# Designing a nanobody against nucleoid-associated protein GbCGDNIH1_0260

The most distinctive residue at this site is a methionine that directly follows a short loop of glycine and alanine, with a helix of greasy and acidic side chains nearby. It belongs to the target, nucleoid-associated protein GbCGDNIH1_0260. All structures and binding effects described here are computed, and none has been measured.

Target sequence: MKNLAGLMKQASQMQAKMGEMQAKLETVEAEGSAGAGMVTVTLNGKGDLRRLHIDPKLADPAETEMLEDLIVAAHNDAKKKIETMAAEEMQKVTGGLNLPAGMKLPF

Starting nanobody: EVQLVESGGGLVQPGGSLRLSCAASGRTSSIKIMGWYRQAPGKGRELVAGIIVKISATGYADSVKGRFTISRDNAKNTLYLQMNSLRPEDTAVYYCAFARSALVGTNADEWDYWGQGTLVTVSS

Predicted starting complex, target first:
């Protein structure tokens, strides 16, 4: 690595890798579930809802509030998985960097 | 306050069966969902079966579907897990868990009450 020019090249390479990671996150998916699998939600890495599946056993007009709660729980479950996947992908990109405590990258 | 005590674990050969029991005491009228978790050595807790109390609807993890059956006896305040066609990978400590809200997913931290666990070992 050269003096200033080498540091600028490293920064540019990091920026390119971050762009590739962000694009990959749009295509990766994670599934969350609630009610022991009776409701599942699939999110992509950007948090877009891609799929919702509801077990027909939950189709009860008198119990819509319970179904709503299960959907929220499945969504939150998927969101936690996506956040873990994003953190793992960030560690791959930033594995050569020693970021200060509490600092987060922009994605 | 709810207290949960599991029983029925033990050593069994592959292909065998066990029935786990979870005796509940205390104020169980507010419980919305009941479930069985397992934790294999060196791994996190995995929700394997659940039952939604109000409608008696049951759900299962793919790894146990068709082999395990969750049920309850409301008169005895007891939750059961019938485990058939056991495999070595089913070896784990099994926990029952109860939640007062349907706002629970697979994360163990979201469940309100836990038993102490019962060990199931599947080995020849």

Numbering runs sequentially along each chain, without an antibody scheme. The target's methionine is Met38, the loop is Gly35 to Gly37, and the helix carries Met66, Asp69, Leu70 and Ala73. At the start, the binder's CDR2 covers Met38, Met66 and Glu63, its CDR3 lies along the helix, and its framework meets Ala36. Each round mutates the running best and is compared with it.

## CDR2 and the surface around Met38

Round 1 is Gly50Met, at a CDR2 position that only grazes the target's Ala36. Predicted affinity is about the same, so the start remains the running best. The methionine packs against target Gly35 and binder Lys32 reaches Met66, but other contacts go, including the salt bridge from binder Glu110 to Lys80. The gains and losses may simply cancel.

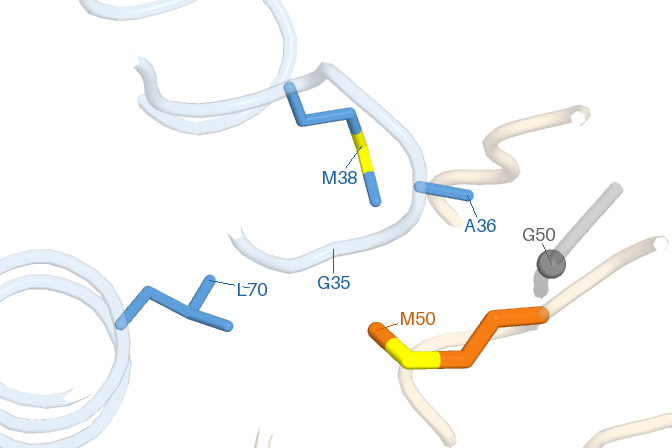
Gly50Met near Gly35, Ala36, Met38 and Leu70, with the old side chain gray, the new one orange and target residues blue. Dashes in these pictures mark polar contacts in a single prediction; only those that persist from model to model count as bonds in the text.

Round 2 combines Ile33Asn + Thr58Phe. The binder's Ile33, in CDR1, brushes target Gly35, while Thr58 makes a backbone hydrogen bond to target Lys57. The modelled interaction gets weaker and the pair is dropped. No reliable pose emerges, and this round alone cannot say which mutation is responsible.

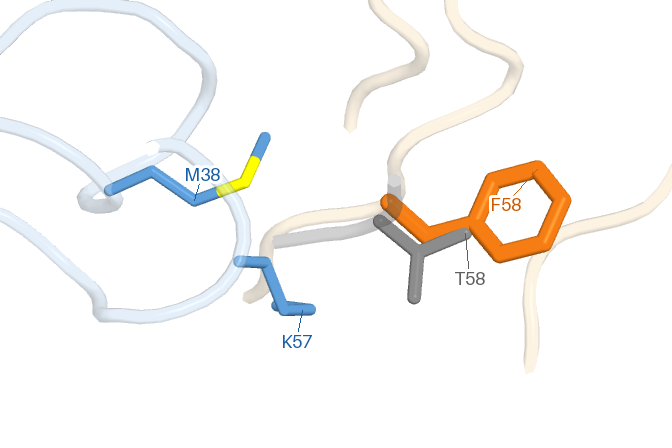
Thr58Phe beside the target's Met38 and Lys57.

Round 3, Ile52Val, trims a CDR2 side chain that rests on the target's Met38 and Met66. Predicted affinity hardly moves, and isoleucine stays. Valine touches both methionines too, with some reshuffling of its neighbors' contacts. A smaller branched hydrocarbon seems sufficient for this greasy patch.

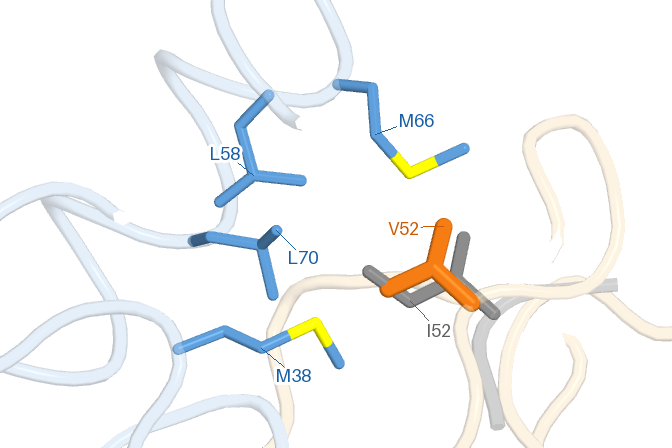
Ile52Val with target Met38, Leu58, Met66 and Leu70.

Round 4 replaces the same methionine-facing isoleucine with a large aromatic, Ile52Trp. This is predicted to weaken binding sharply and is discarded. The complex has no dependable pose, plausibly because an indole needs more room than the methionines leave.

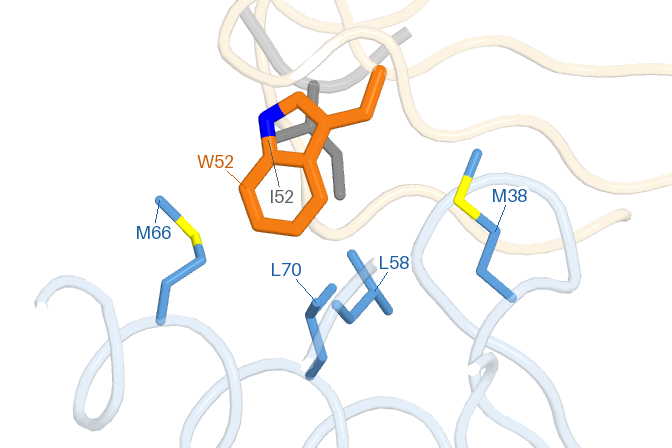
Ile52Trp with target Met38, Leu58, Met66 and Leu70.

In round 5, Ile52Tyr puts a phenol where isoleucine meets Met38 and Met66. Predicted affinity is much lower, so isoleucine is retained. Again the binder finds no convincing placement. Taken with valine and tryptophan, this suggests a tight space that suits compact aliphatic side chains.

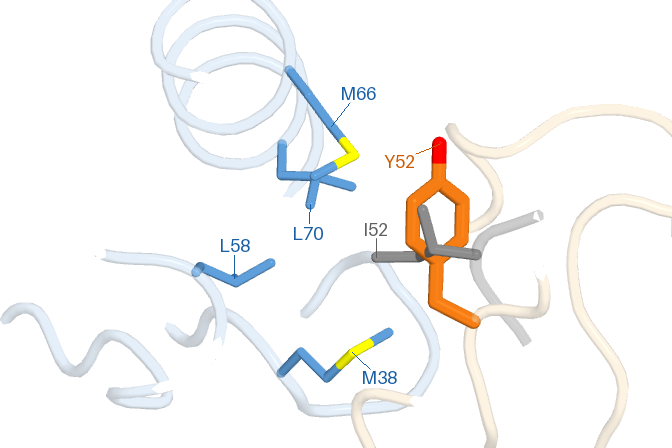
Ile52Tyr with target Met38, Leu58, Met66 and Leu70.

Round 6 makes Thr58Phe alone, at the residue whose backbone bonds to target Lys57. The modelled interaction is essentially unchanged, as is the running best. Phenylalanine keeps the bond, as one might expect of a main-chain contact. The loss in round 2 therefore probably comes from Ile33Asn or from the combination.

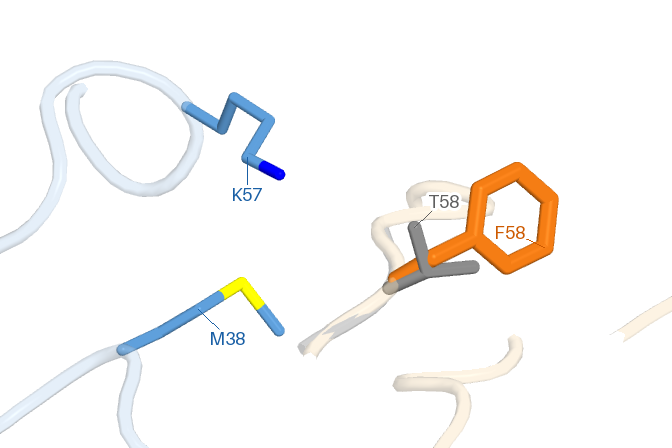
Thr58Phe beside the target's Met38 and Lys57.

Round 7 is Ala57Leu, enlarging a CDR2 residue that sits against target Met38. Predicted affinity stays level and the mutation is not kept. Leucine reaches the target's Asp55, Lys57 and Leu58 as well, but binder Thr58 loses its backbone bond and Ile55 leaves Met66. The extra packing may be paid for by displacing the loop.

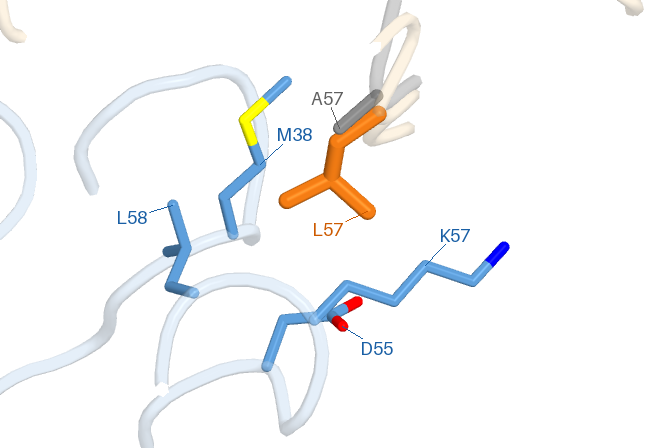
Ala57Leu among target Met38, Asp55, Lys57 and Leu58.

## The rim of the interface and CDR3

Round 8 pairs Thr28Ile + Ser56Gly, in CDR1 and CDR2, where neither original residue touches the target consistently. Together they are predicted to strengthen binding, and this becomes the running best. Neither new residue makes a steady contact, and binder Ile55 loses Met66, so the contacts do not explain the gain. Glycine might ease the CDR2 turn, but neither mutation is tested alone.

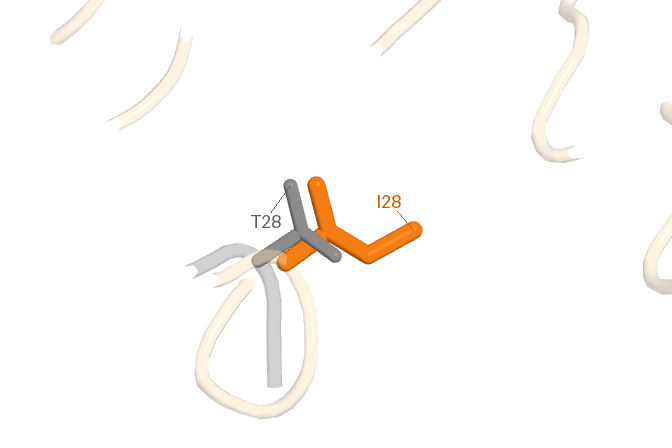
Thr28Ile, with no target residue close enough to be drawn.

Round 9, Glu110Leu, removes the CDR3 carboxylate that forms a salt bridge with target Lys80. There is little change in predicted affinity, and glutamate stays. Leucine finds no stable partner, while binder Ile52 picks up Leu70. The bridge is probably worth little, as is common for charge pairs exposed to water.

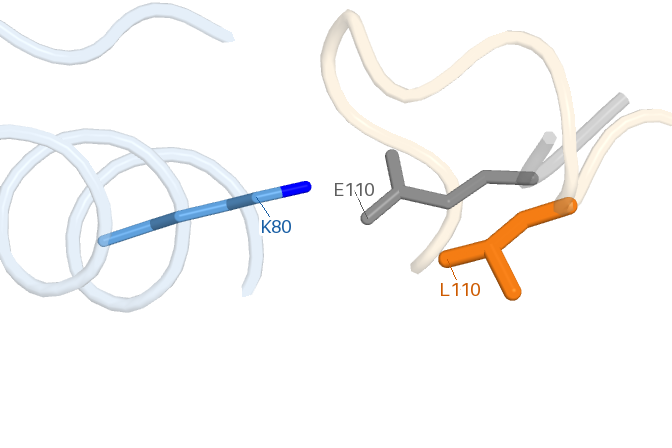
Glu110Leu and the target's Lys80.

Round 10 makes Ile52Leu + Gly105Met. The isoleucine lies on target Met38 and Met66, and the CDR3 glycine skims Ser33, Ala34 and Ala73. The modelled interaction gets far weaker, and both are set aside. With no trustworthy pose, the cause is open: leucine's different branching could fit poorly, or methionine could crowd a spot where glycine needs no room.

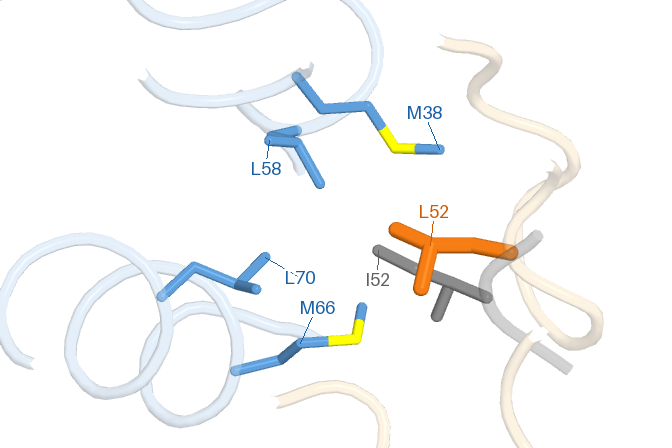
Ile52Leu with target Met38, Leu58, Met66 and Leu70.

Round 11 is Val104Ala, shrinking a CDR3 residue in light contact with target Ala34, Gly35 and Ala73. Predicted affinity is higher, and alanine joins the running best. The pose shifts, and Ala104 makes backbone-to-backbone hydrogen bonds with Gly35 and Ala36. Binder Ile33 settles onto the same residues, while framework Tyr60 gives up its bond to Ala36 and CDR3 loses some helix packing. The smaller side chain likely lets the two main chains approach closely enough to pair.

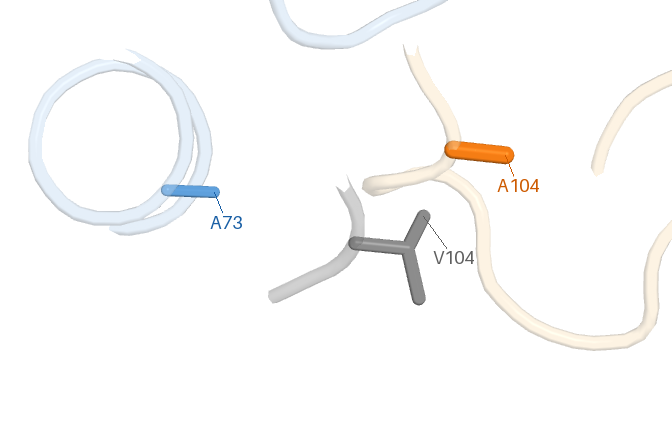
Val104Ala next to the target's Ala73.

## Around the target's Gly35 and Ala36

Round 12, Ile33Arg, changes the CDR1 residue now lying on target Gly35 and Ala36. Predicted affinity falls steeply and the mutation is rejected. No credible pose is found. A long, charged side chain is probably hard to accommodate against a loop with no acidic partner for it.

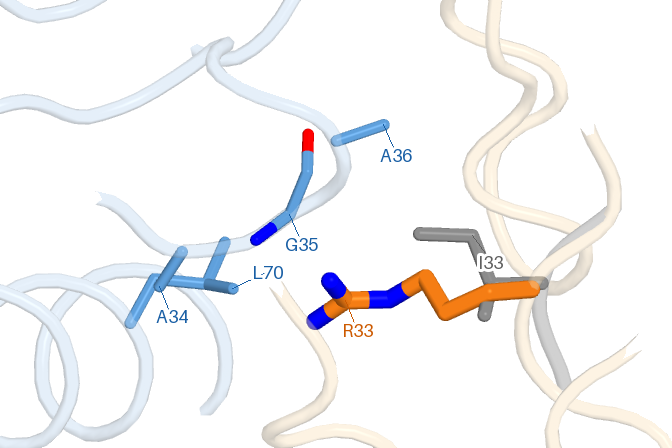
Ile33Arg laid onto the earlier design's pose, near target Ala34, Gly35, Ala36 and Leu70.

Round 13 tries Ile33Ser at the same contact with Gly35 and Ala36. The modelled interaction is about as strong as before, and isoleucine remains. Serine has no lasting target contact, but binder Ile52 reaches Gly35 amid other small rearrangements. Packing by position 33 thus seems dispensable in this pose, although arginine, and possibly asparagine, show that not every replacement is harmless.

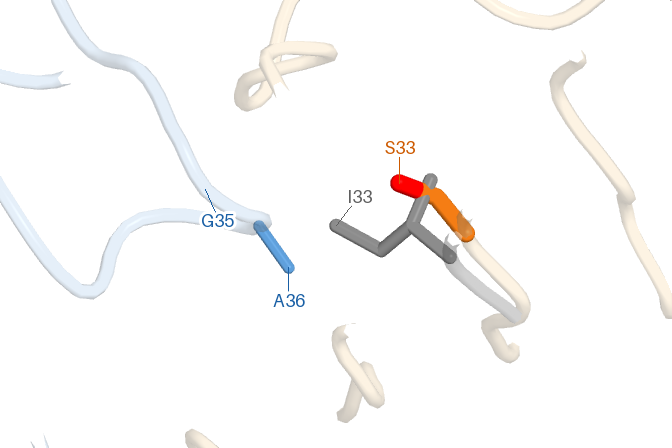
Ile33Ser beside target Gly35 and Ala36.

Round 14 is Ala102Gln, at a CDR3 position making only glancing contact with target Gly35 and Leu70. The modelled interaction gets stronger, so glutamine is carried forward. Its backbone hydrogen-bonds to that of Gly35, while binder Leu103 loses its own such bond. The side chain may favor a better loop shape, but this exchange does not clearly account for the gain.

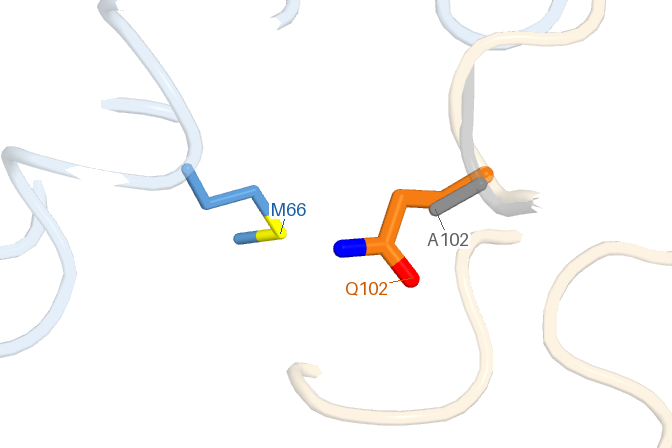
Ala102Gln near the target's Met66.

## The helix face and the flanks of the loop

Round 15, Lys54Arg, swaps a CDR2 residue that both packs against target Glu63 and forms a salt bridge with it. Predicted affinity is much the same, and lysine is kept. Arginine preserves the bridge without the packing, and binder Ala57 loses touch with Lys57. Either positive group apparently serves.

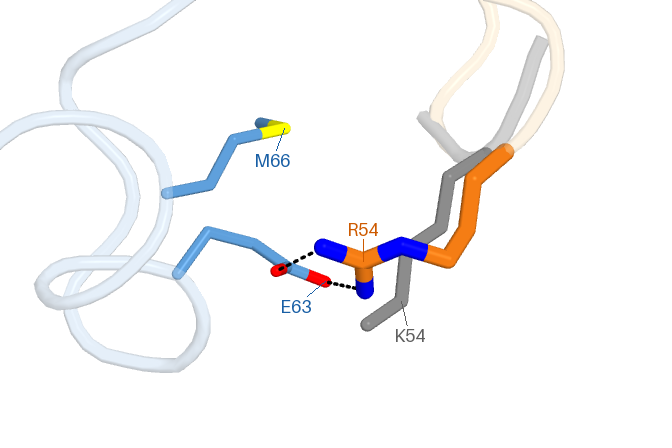
Lys54Arg with target Glu63 and Met66.

Round 16 combines Ile52Tyr + Leu103Asn. Ile52 now rests on target Met38, and Leu103 lies across Asp69, Leu70 and Ala73 on the helix. The pair is predicted to weaken binding greatly and is not adopted. It yields no reliable pose. Asparagine would give up hydrophobic cover of the helix, but tyrosine alone was already very damaging in round 5, so the effect of Leu103Asn is unknown.

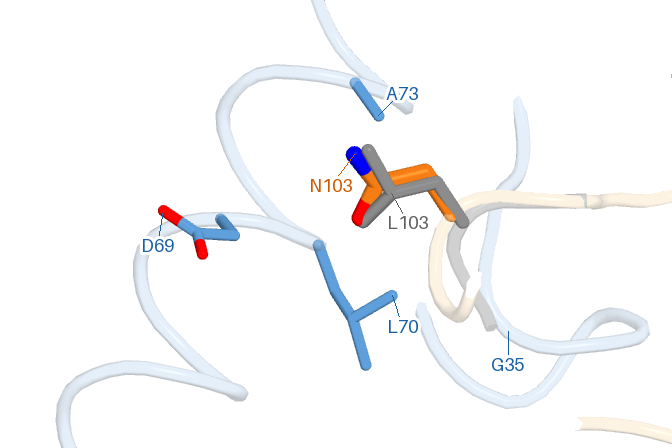
Leu103Asn with target Gly35, Asp69, Leu70 and Ala73.

Round 17 is Thr58Val + Gly59Tyr in CDR2. The threonine's backbone bonds to target Lys57, and the glycine lies just within reach of Met38 and Asp55. Predicted affinity shows no real change, so the running best stands. Valine keeps the bond and tyrosine packs on Ala36, Gly37 and Met38, but binder Trp111 loses Ala36. The ring may be trading one contact for another.

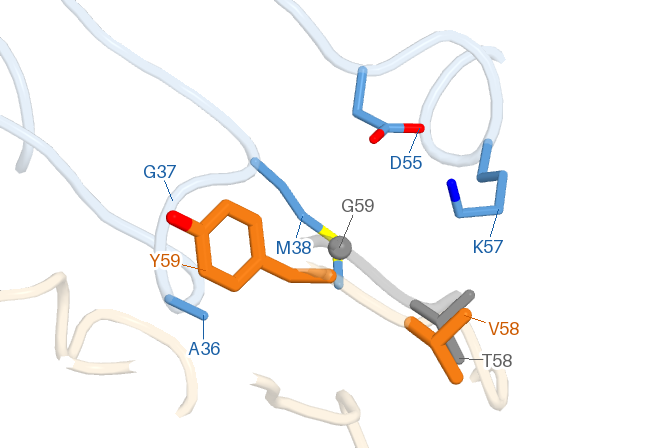
Thr58Val + Gly59Tyr with target Ala36, Gly37, Met38, Asp55 and Lys57.

Round 18, Gln102Ile, replaces the CDR3 residue whose backbone pairs with target Gly35. Predicted affinity is lower, and glutamine stays. Isoleucine keeps the bond and even adds packing on Met66 and Leu70, so the contacts offer no explanation. Branching close to the backbone might strain the loop in a way that glutamine does not.

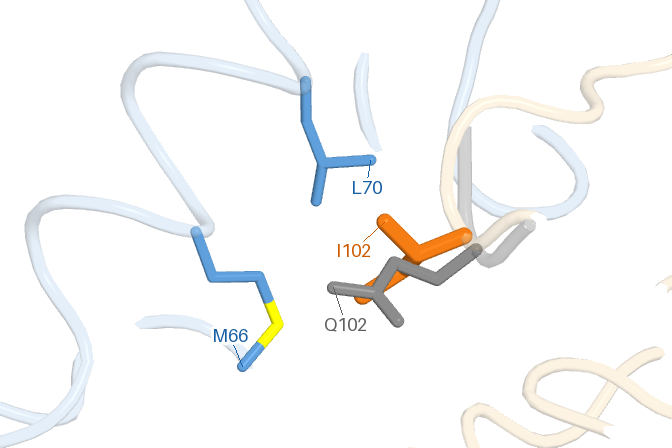
Gln102Ile near target Met66 and Leu70.

Round 19 is Ala104Pro, at the residue that hydrogen-bonds to the main chain of target Gly35 and Ala36. The modelled interaction gets much weaker, and alanine is retained. Proline merely grazes Ala34, Gly35 and Ala73. The backbone bonds from positions 104 and 102 vanish, and binder Tyr60 returns to Ala36. Proline has no amide hydrogen and, like valine, is bulkier than alanine, which likely prevents close pairing.

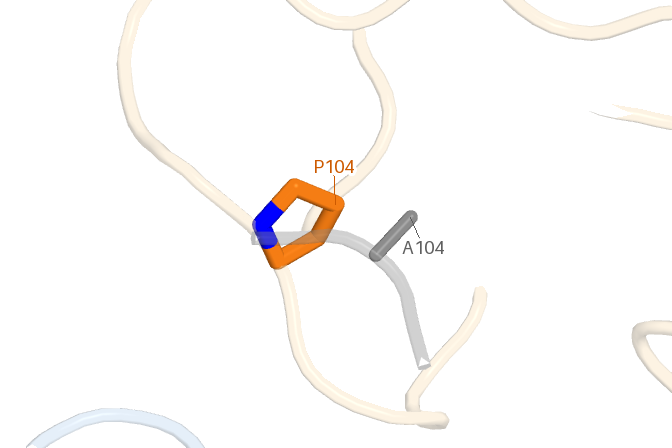
Ala104Pro, with no target residue close enough to be drawn.

## The whole interface

The best design is the one from round 14, carrying Thr28Ile + Ser56Gly + Ala102Gln + Val104Ala. Its predicted affinity is much higher than that of the start, and its interface is modelled with confidence.

Final nanobody: EVQLVESGGGLVQPGGSLRLSCAASGRISSIKIMGWYRQAPGKGRELVAGIIVKIGATGYADSVKGRFTISRDNAKNTLYLQMNSLRPEDTAVYYCAFARSQLAGTNADEWDYWGQGTLVTVSS

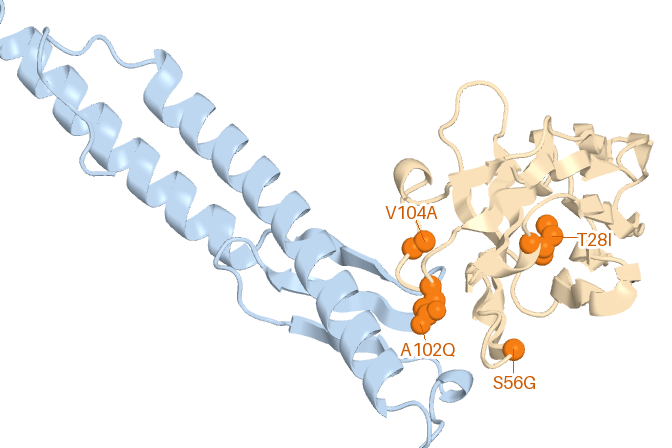
The final complex, with the target pale blue, the binder pale orange and side chains that differ from the start as orange spheres.

The predictions favor a binder that pairs its CDR3 backbone with the target's Gly35 and Ala36. That goes with a small alanine at binder position 104 and glutamine at 102. Beside them, Leu103 covers the helix, Thr106 hydrogen-bonds to target Ser33 and Asn107 to Asp77, though none of these is varied alone.

In CDR2, the models prefer a compact branched residue, isoleucine or valine, at position 52 against target Met38. Lysine or arginine at 54 can pair with Glu63, and position 58 bonds to Lys57 through its backbone, accepting varied side chains. Ile28 and Gly56 are favored as a pair, for reasons the contacts do not reveal.

The predictions argue against aromatics at 52, arginine at 33, isoleucine at 102, and proline or valine at 104. Extra bulk at 50, 57 or 59 adds packing without raising predicted affinity, so more contact alone is a poor guide on this target.